# Side-chain swaps in a minibinder against GldH

The target was the gliding motility-associated lipoprotein GldH from Sphingobacteriaceae.

Target sequence: MKRLFYAFILLNVLVLAGCDPNTVVDENTIITDKSWPYNVIPKVKAHITDKNAKYDVYLNLRHNGDYRYANIFVRIHETNPKGVSKKERRELKLAELDGRWTGNSAGSLYAHQALIHENYSFPDTGVYTFAIEQNMRENPLKDINDVGIKIVKR

Starting minibinder sequence: MVREVPLKDLEEPPENAILVRNKKTGRVYIFPIDDLIEEKIIRNEEEAEKFAEEFRKRGFHAMIWGSPP

Predicted structure:
């Protein structure tokens, strides 16, 4: 009976830890063979149901230790439910000048989560599409494992 | 072409350059990639890693700071 009770408690803890009611989306796309050409533009769809809320929008990126640059430029395209798009370029600093990666390491990967919009408003409800384009001079860009978008309702 | 500065004086990372740091002195040498190509020291940007690796073999720290197209 104690073993079954502990298993039930453990299962409930795992379910609760995996559920964040304020997370609208937290989705990454694997970059095939860690080789990211200009024409591969991963997309994340987010369904916004509360136009009066404020949101934090993060760019997720994981790279391996063989990534050859200390930084990365990306272009982020936001398309609203009416099909109107806007674009912005972002630079992420991935390493210090002494060569230390600034991301959180897990195994062979370094994870970065960069706040791109703080306290952000979505004027319409519906599906927004965020597209992430690599914007480095190297094509294809090597050693990026995955990229994505996280949106959290404040 | 090559600019030597103490690391403490480098306020912003340069764009599209190889930074080589002497670990003992903290001096940073900056090699703009376009200048290396123009002077035919490397053939293209893809060879920048090979250039940086030669310094790593000699005990320097080297990194590439890239730029958009």
């Amino acid at each position: 009976m104690k073993r079954l009770f502990y298993a039930f408690i453990l299962l409930n803890v795992l379910v609760l830890a995996g559920c964040d009611p304020n997370t609208v989306v937290d989705e990454n796309t694997i970059i095939t063979d860690k080789s990211w050409p200009y024409n591969v533009i991963p997309k994340v769809k987010a369904h916004i149901t509360d136009k009066n809320a404020k949101y934090d929008v993060y760019l997720n990126l994981r790279h391996n230790g063989d990534y050859r640059y200390a930084n990365i430029f990306v272009r982020i395209h936001e398309t609203n439910p009416k099909g109107v798009s806007k674009k912005e370029r972002r630079e992420l600093k991935l390493a210090e000048l002494d060569g230390r990666w600034t991301g959180n390491s897990a195994g062979s990967l370094y994870a970065h989560q960069a706040l791109i919009h703080e306290n952000y408003s979505f004027p319409d409800t519906g599906v927004y599409t965020f597209a992430i384009e690599q914007n480095m001079r190297e094509n294809p860009l090597k050693d990026i494992n995955d990229v994505g978008i996280k949106i959290v309702k404040r | 072409m090559v600019r030597e500065v103490p690391l403490k004086d480098l306020e912003e990372p340069p764009e599209n350059a190889i930074l080589v740091r002497n670990k003992k002195t903290g001096r940073v040498y900056i090699f703009p990639i376009d200048d290396l190509i123009e002077e035919k020291i490397i053939r293209n940007e893809e060879e920048a890693e090979k250039f940086a690796e030669e310094f790593r073999k000699r005990g320097f720290h080297a990194m590439i700071w890239g730029s958009p197209p």

All structures and binding outcomes described here were computed, and none was measured.

## 1. Mutant L10I

The first swap replaced binder L10, a loop residue resting against target L97, with its isomer isoleucine. The L10I substitution was predicted to be neutral with respect to affinity. I10 kept the contact, suggesting that either branching pattern suited this spot, and the starting design remained the running best.

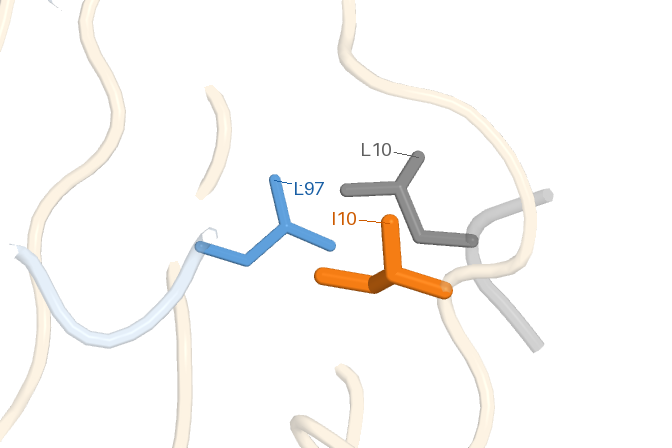
L10I beside target L97, with the old side chain gray, the new one orange and target residues blue. Dashes in these pictures mark polar contacts in a single prediction; the text goes by what most predictions agree on, which may be fewer bonds.

## 2. Mutant R43S

Binder R43 lay in a loop and had no lasting contact with the target. For R43S, the computed binding verdict was neutral, and the swap was not kept. Serine was equally detached, so the long, positively charged side chain had probably contributed little.

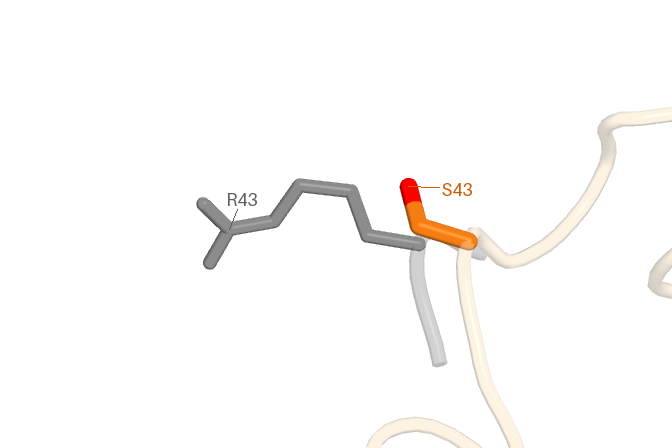
R43S, with no target residue near enough to draw.

## 3. Mutant W65F

Binder W65, in the fourth strand, lay against target A70, N71 and L97. The predicted effect of W65F on binding was positive, and this mutant became the running best.

The smaller ring kept the same partners, while contacts changed around it. Binder E15 reached target F73, binder N16 met target R137, and binder H61 left target G99 and hydrogen-bonded to the backbone of target L97. Binder R21 lost its hydrogen bond to target D98, and binder M63 left target A70. The benefit may have come from this wider adjustment.

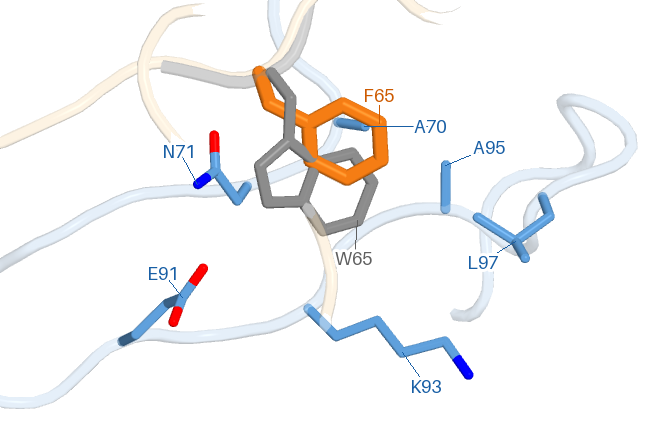
W65F among target A70, N71, E91, K93, A95 and L97.

## 4. Mutant L10A, R21Y, F65W

L10A shortened the binder side chain on target L97, R21Y replaced a second-strand arginine that now lacked a steady partner, and F65W restored tryptophan beside target A70, N71 and L97. Of the running best and this mutant, the better predicted binder was the mutant, by a wide margin. All three swaps were carried forward.

Y21 lay against target D98, A10 only grazed target L97, and W65 kept the partners of F65. Binder L7 also reached target D98, and binder E12 formed a salt bridge with target K93. Binder E15 and N16 lost their recent packing, and binder D34 its salt bridge to target R137. A tyrosine ring may have covered the target loop more steadily than a flexible arginine, but no swap could be credited individually.

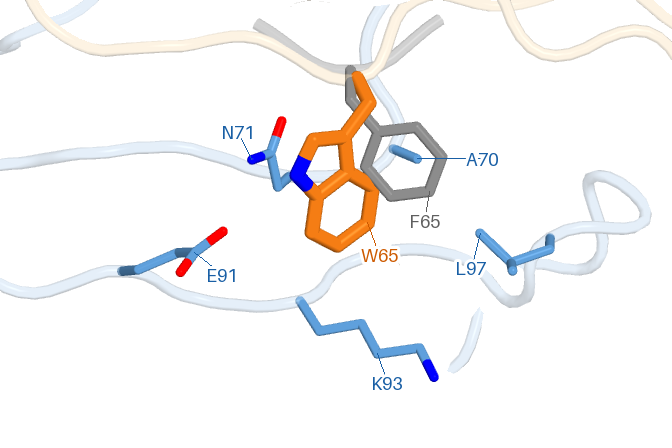
F65W among target A70, N71, E91, K93 and L97.

## 5. Mutant V28W, W65N, P68K

Binder V28, in the third strand, only brushed target L97, while binder W65 lay on target A70, N71 and L97. Binder P68, in the terminal loop, rested on target F73 and R89 and made a backbone hydrogen bond to target R137. In the model, the V28W, W65N, P68K mutant looked like a far worse binder than the running best and was discarded.

The binder shifted on the target, leaving N65 and K68 without stable partners and undoing the packing of binder L7 and E12. W28 instead met target Y69 and paired its backbone with target R68 and A70. Exchanging interface rings for polar side chains while adding a bulky ring elsewhere plausibly favored another docking arrangement.

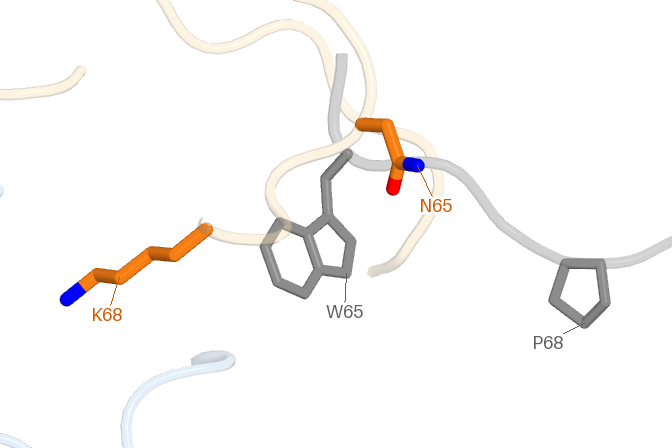
P68K and W65N, with the old binder laid onto the new pose and no target residue close enough to draw.

## 6. Mutant P68Q

This swap changed only the binder loop proline that sat on target F73 and R89. For P68Q, the modelled interface bound worse, and proline was retained.

Glutamine kept both partners and hydrogen-bonded to target R89, but lost the backbone bond to target R137. Binder E12 also parted from target K93, and new contacts from binder P13, E15 and S67 apparently did not compensate. Proline restricts backbone rotation and may have held the tail in a shape that suited this surface.

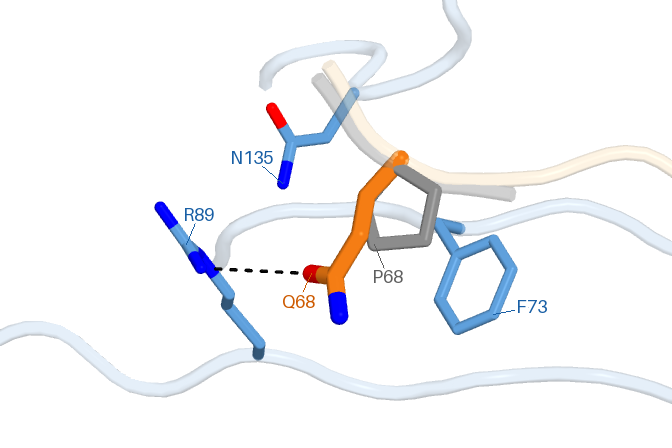
P68Q beside target F73, R89 and N135.

## 7. Mutant N16M

Binder N16, in a loop, made only glancing contact with target R137. The N16M substitution enhanced predicted affinity and joined the running best. Methionine is longer and less polar than asparagine, yet it too merely brushed R137, so the contacts did not explain the gain.

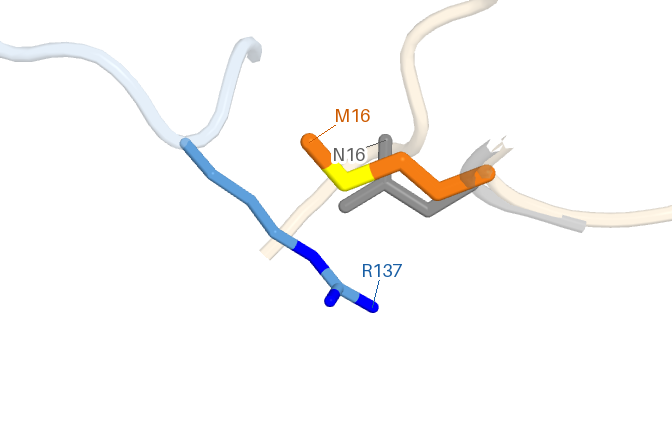
N16M beside target R137.

## 8. Mutant H61I

Binder H61, in the fourth strand, rested on target G99. The computed verdict on H61I was neutral, and histidine stayed. Isoleucine only skimmed target D98 and G99, which suggested that close packing by the histidine ring was dispensable.

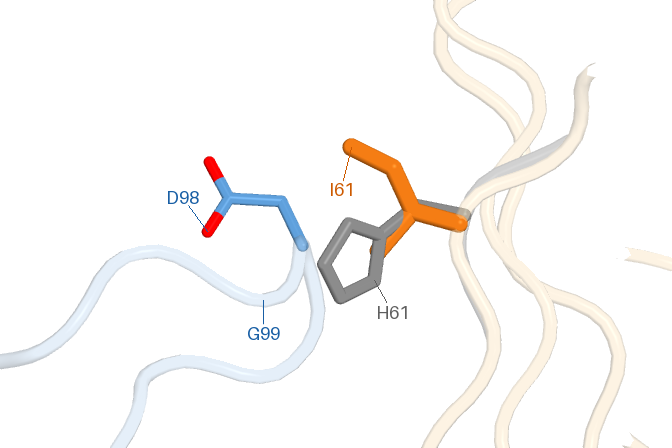
H61I beside target D98 and G99.

## 9. Mutant L19I

Binder L19, in the second strand, made a nonpolar contact with target L97. The predicted effect of L19I on binding was neutral, and it was not adopted. I19 still met L97, although binder W65 no longer did. Either aliphatic side chain seemed adequate against the target leucine.

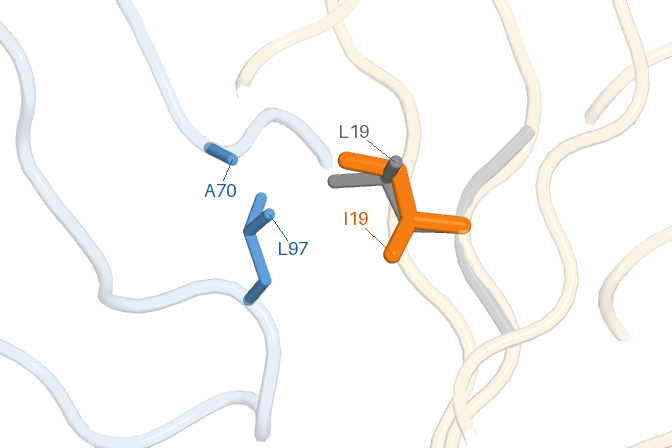
L19I beside target A70 and L97.

## 10. Mutant F31P, N44S, K50A

These swaps altered binder F31 in the third strand, N44 in a loop and K50 in the second helix, none of which steadily touched the target. Between the running best and this mutant, the running best was by far the better predicted binder and was retained.

The new residues also stayed clear of the target, yet binder L7 lost target L97 and binder E12 lost target K93. Binder V28 reached target D98 and binder E49 paired with target R68, but binder R56 brought a like charge near that same arginine. Proline lacks the amide hydrogen used in strand pairing, so F31P may have distorted the sheet, although it was not tested alone.

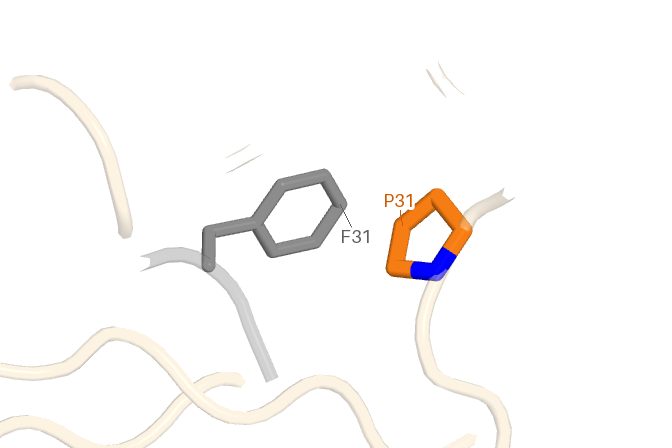
F31P, with the old binder laid onto the new pose and no target residue within drawing range.

## 11. Mutant I33L, E47D, H61I

Binder I33 and E47, in the first and second helices, had no persistent target partners, while binder H61 lay on target G99. With I33L, E47D and H61I, the modelled mutant looked like neither a better nor a worse binder and was set aside. L33 and D47 remained uninvolved, and I61 again grazed target D98 and G99. The conservative helix swaps appeared to be tolerated.

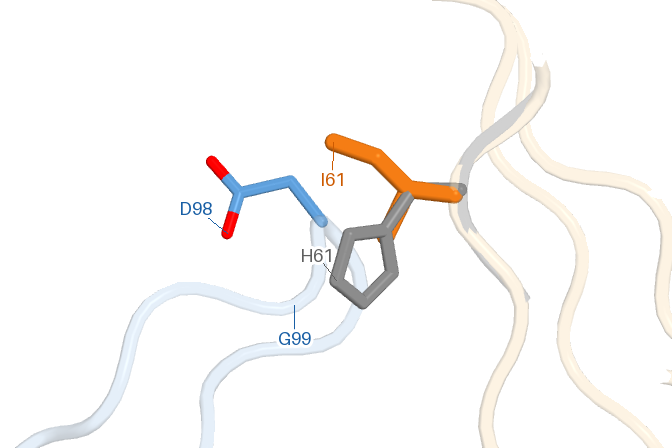
H61I in the combined mutant, beside target D98 and G99.

## 12. Mutant K23P

Binder K23 occupied a loop without a regular target contact. For K23P, the interface was predicted to bind no differently, and lysine stayed. P23 found no partner either. Binder H61 traded packing on target G99 for a hydrogen bond to the backbone of target D98, and binder P68 lost its bond to target R137. The loop apparently accommodated proline, and the lost bond did not seem essential.

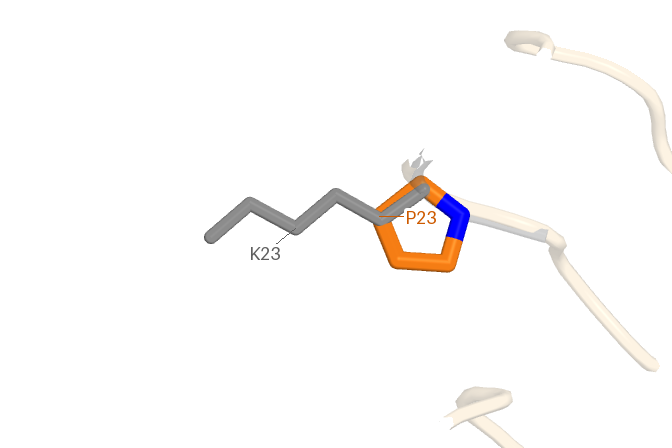
K23P, with no target residue near enough to show.

## 13. Mutant K40G

Binder K40 was another loop lysine that did not consistently reach the target. The K40G substitution left predicted affinity about the same and was not kept. Glycine gained no contact, so neither the lost charge nor the added flexibility seemed important here.

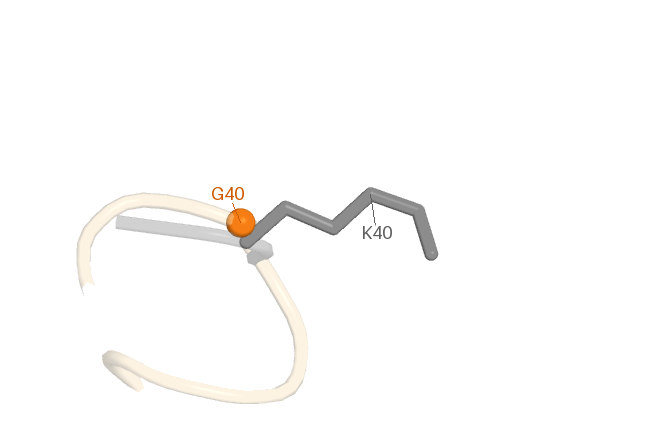
K40G, with no target residue close enough to appear.

## 14. Mutant E49D

Binder E49, in the second helix, leaned against target R68. For E49D, the predicted binding verdict was neutral, and glutamate remained. The shorter aspartate kept the contact and added a salt bridge to R68. Such ion pairs compete with water, which may be why this one brought no clear gain.

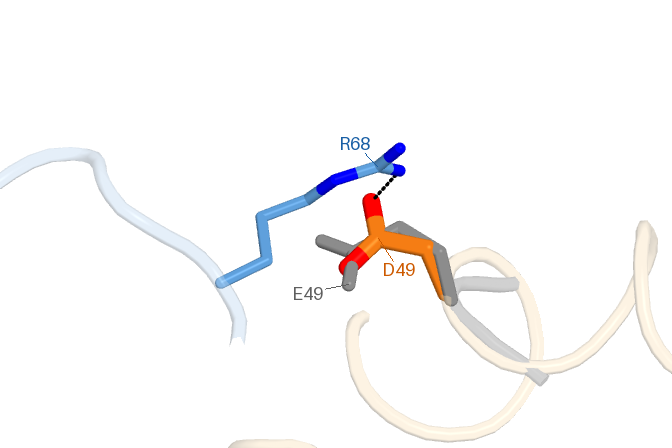
E49D beside target R68.

## 15. Mutant E11D, E49D, G66N

Binder loop residue E11 skimmed target L97, binder E49 lay on target R68, and binder G66, just beyond the fourth strand, hydrogen-bonded through its backbone to target N71. The computed effect of E11D, E49D and G66N on binding was strongly negative, and the mutant was dropped.

D11 still skimmed L97, D49 made its salt bridge, and N66 kept the backbone bond while adding contact with target M136. These contacts did not account for the loss. Since E49D alone had been neutral, suspicion fell on the other swaps. Glycine may have allowed a tight backbone fit that asparagine strained, but E11D could not be excluded.

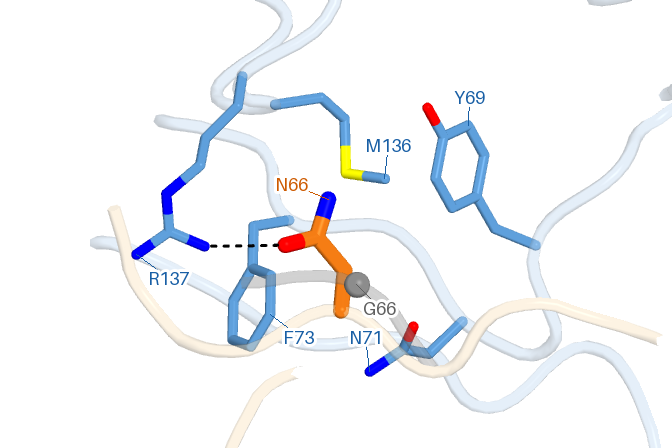
G66N among target Y69, N71, F73, M136 and R137.

## 16. Mutant H61R

This swap put a long, positive side chain where binder H61 met target G99. Of the running best and the H61R mutant, neither was the better predicted binder, so histidine was kept. Arginine lightly touched target D98, G99 and R100 without forming a salt bridge. As with isoleucine, the position seemed permissive.

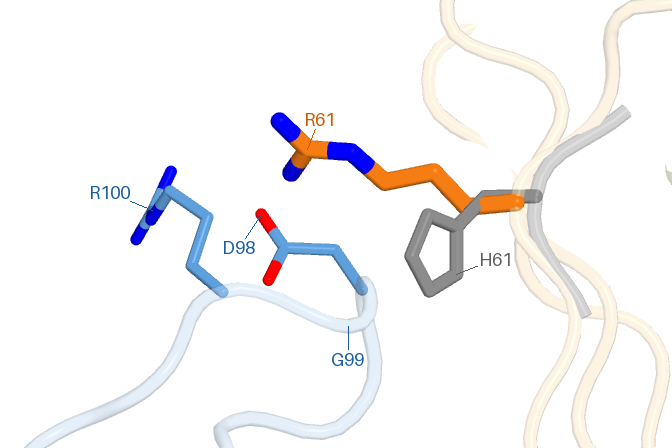
H61R beside target D98, G99 and R100.

## 17. Mutant L7K, E11D, P68D

All three swaps fell in binder loops: L7 lay on target L97 and D98, E11 brushed target L97, and P68 sat on target F73 and R89. In the prediction, this mutant looked like a much worse binder than the running best and was rejected.

K7 formed a salt bridge with D98 but left L97, which binder A10 now met and D11 still only brushed. D68 kept the proline's contacts and added a salt bridge to R89. The new ion pairs perhaps failed to repay the loss of leucine's nonpolar surface and proline's rigidity. That reading agreed with P68Q, although the swaps were not separated.

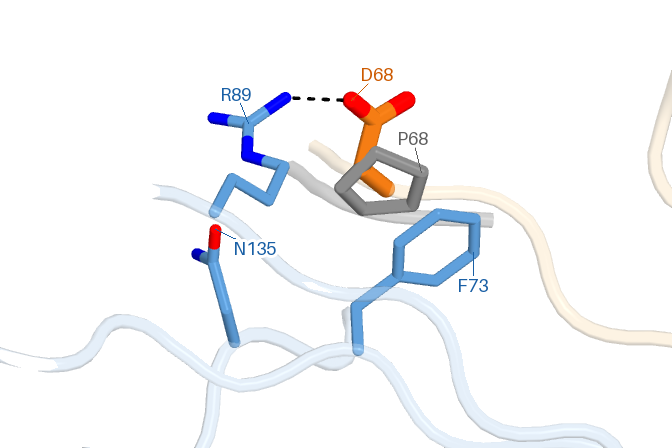
P68D beside target F73, R89 and N135.

## 18. Mutant M63Y

Binder M63, in the fourth strand, nestled among target A70, A95, G99 and W101. For M63Y, the interface was predicted to bind worse, and methionine was retained.

Tyrosine kept A70 and G99, and both touched and hydrogen-bonded to the target loop at L97, D98 and G99, but lost A95 and W101. Binder L19 and H61 also lost their packing. Flexible methionine probably fitted a nonpolar recess that the rigid ring could not.

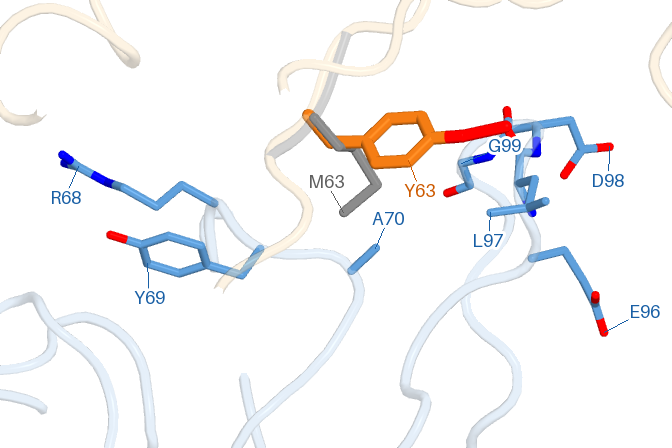
M63Y among target R68, Y69, A70, E96, L97, D98 and G99.

## The final design and what the predictions favored

The best design overall arose from mutant 7 and differed from the start by L10A, N16M and R21Y. It was predicted to bind far better than the starting design, with a confidently modelled interface.

Final sequence: MVREVPLKDAEEPPEMAILVYNKKTGRVYIFPIDDLIEEKIIRNEEEAEKFAEEFRKRGFHAMIWGSPP

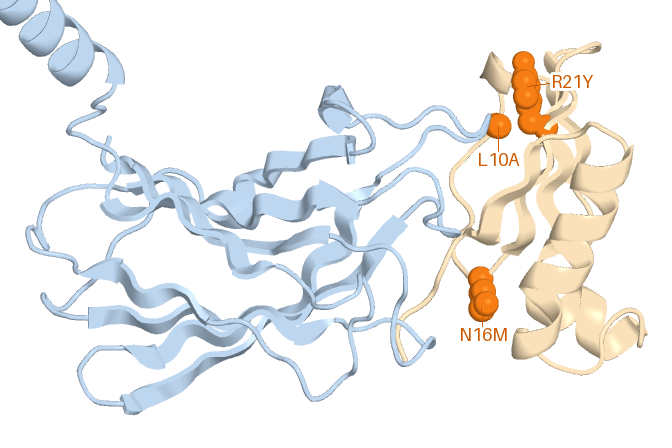
The final complex, with the target pale blue, the binder pale orange and side chains that differ from the start as orange spheres.

The predictions favored an interface built on the binder's fourth strand and tail. Binder I64 paired its backbone with target R68 and A70. On one side, flexible, nonpolar M63 reached target A95 and W101, and on the other, an aromatic ring at binder position 65 covered target A70, N71 and L97. Glycine at binder position 66 was the safer choice, proline was preferred at 68 against target F73 and R89, and binder P69 met target N135 and M136.

Around target L97 and D98, the favored design placed aliphatic side chains at binder positions 7 and 19 and tyrosine at 21, although support for the tyrosine came from a combined mutant. Acidic binder residues E12, E45 and E49 faced target K93, R137 and R68, respectively. Methionine was favored at binder position 16 for no evident reason, while positions 23, 40, 43 and 61 tolerated the swaps tried.

The predictions argued directly against tyrosine at binder position 63 and glutamine at 68. Less directly, they cautioned against proline within the third strand, asparagine at 65 or 66, and charges at 7 or 68. Preserving nonpolar fit and backbone shape appeared to matter more than adding hydrogen bonds or salt bridges.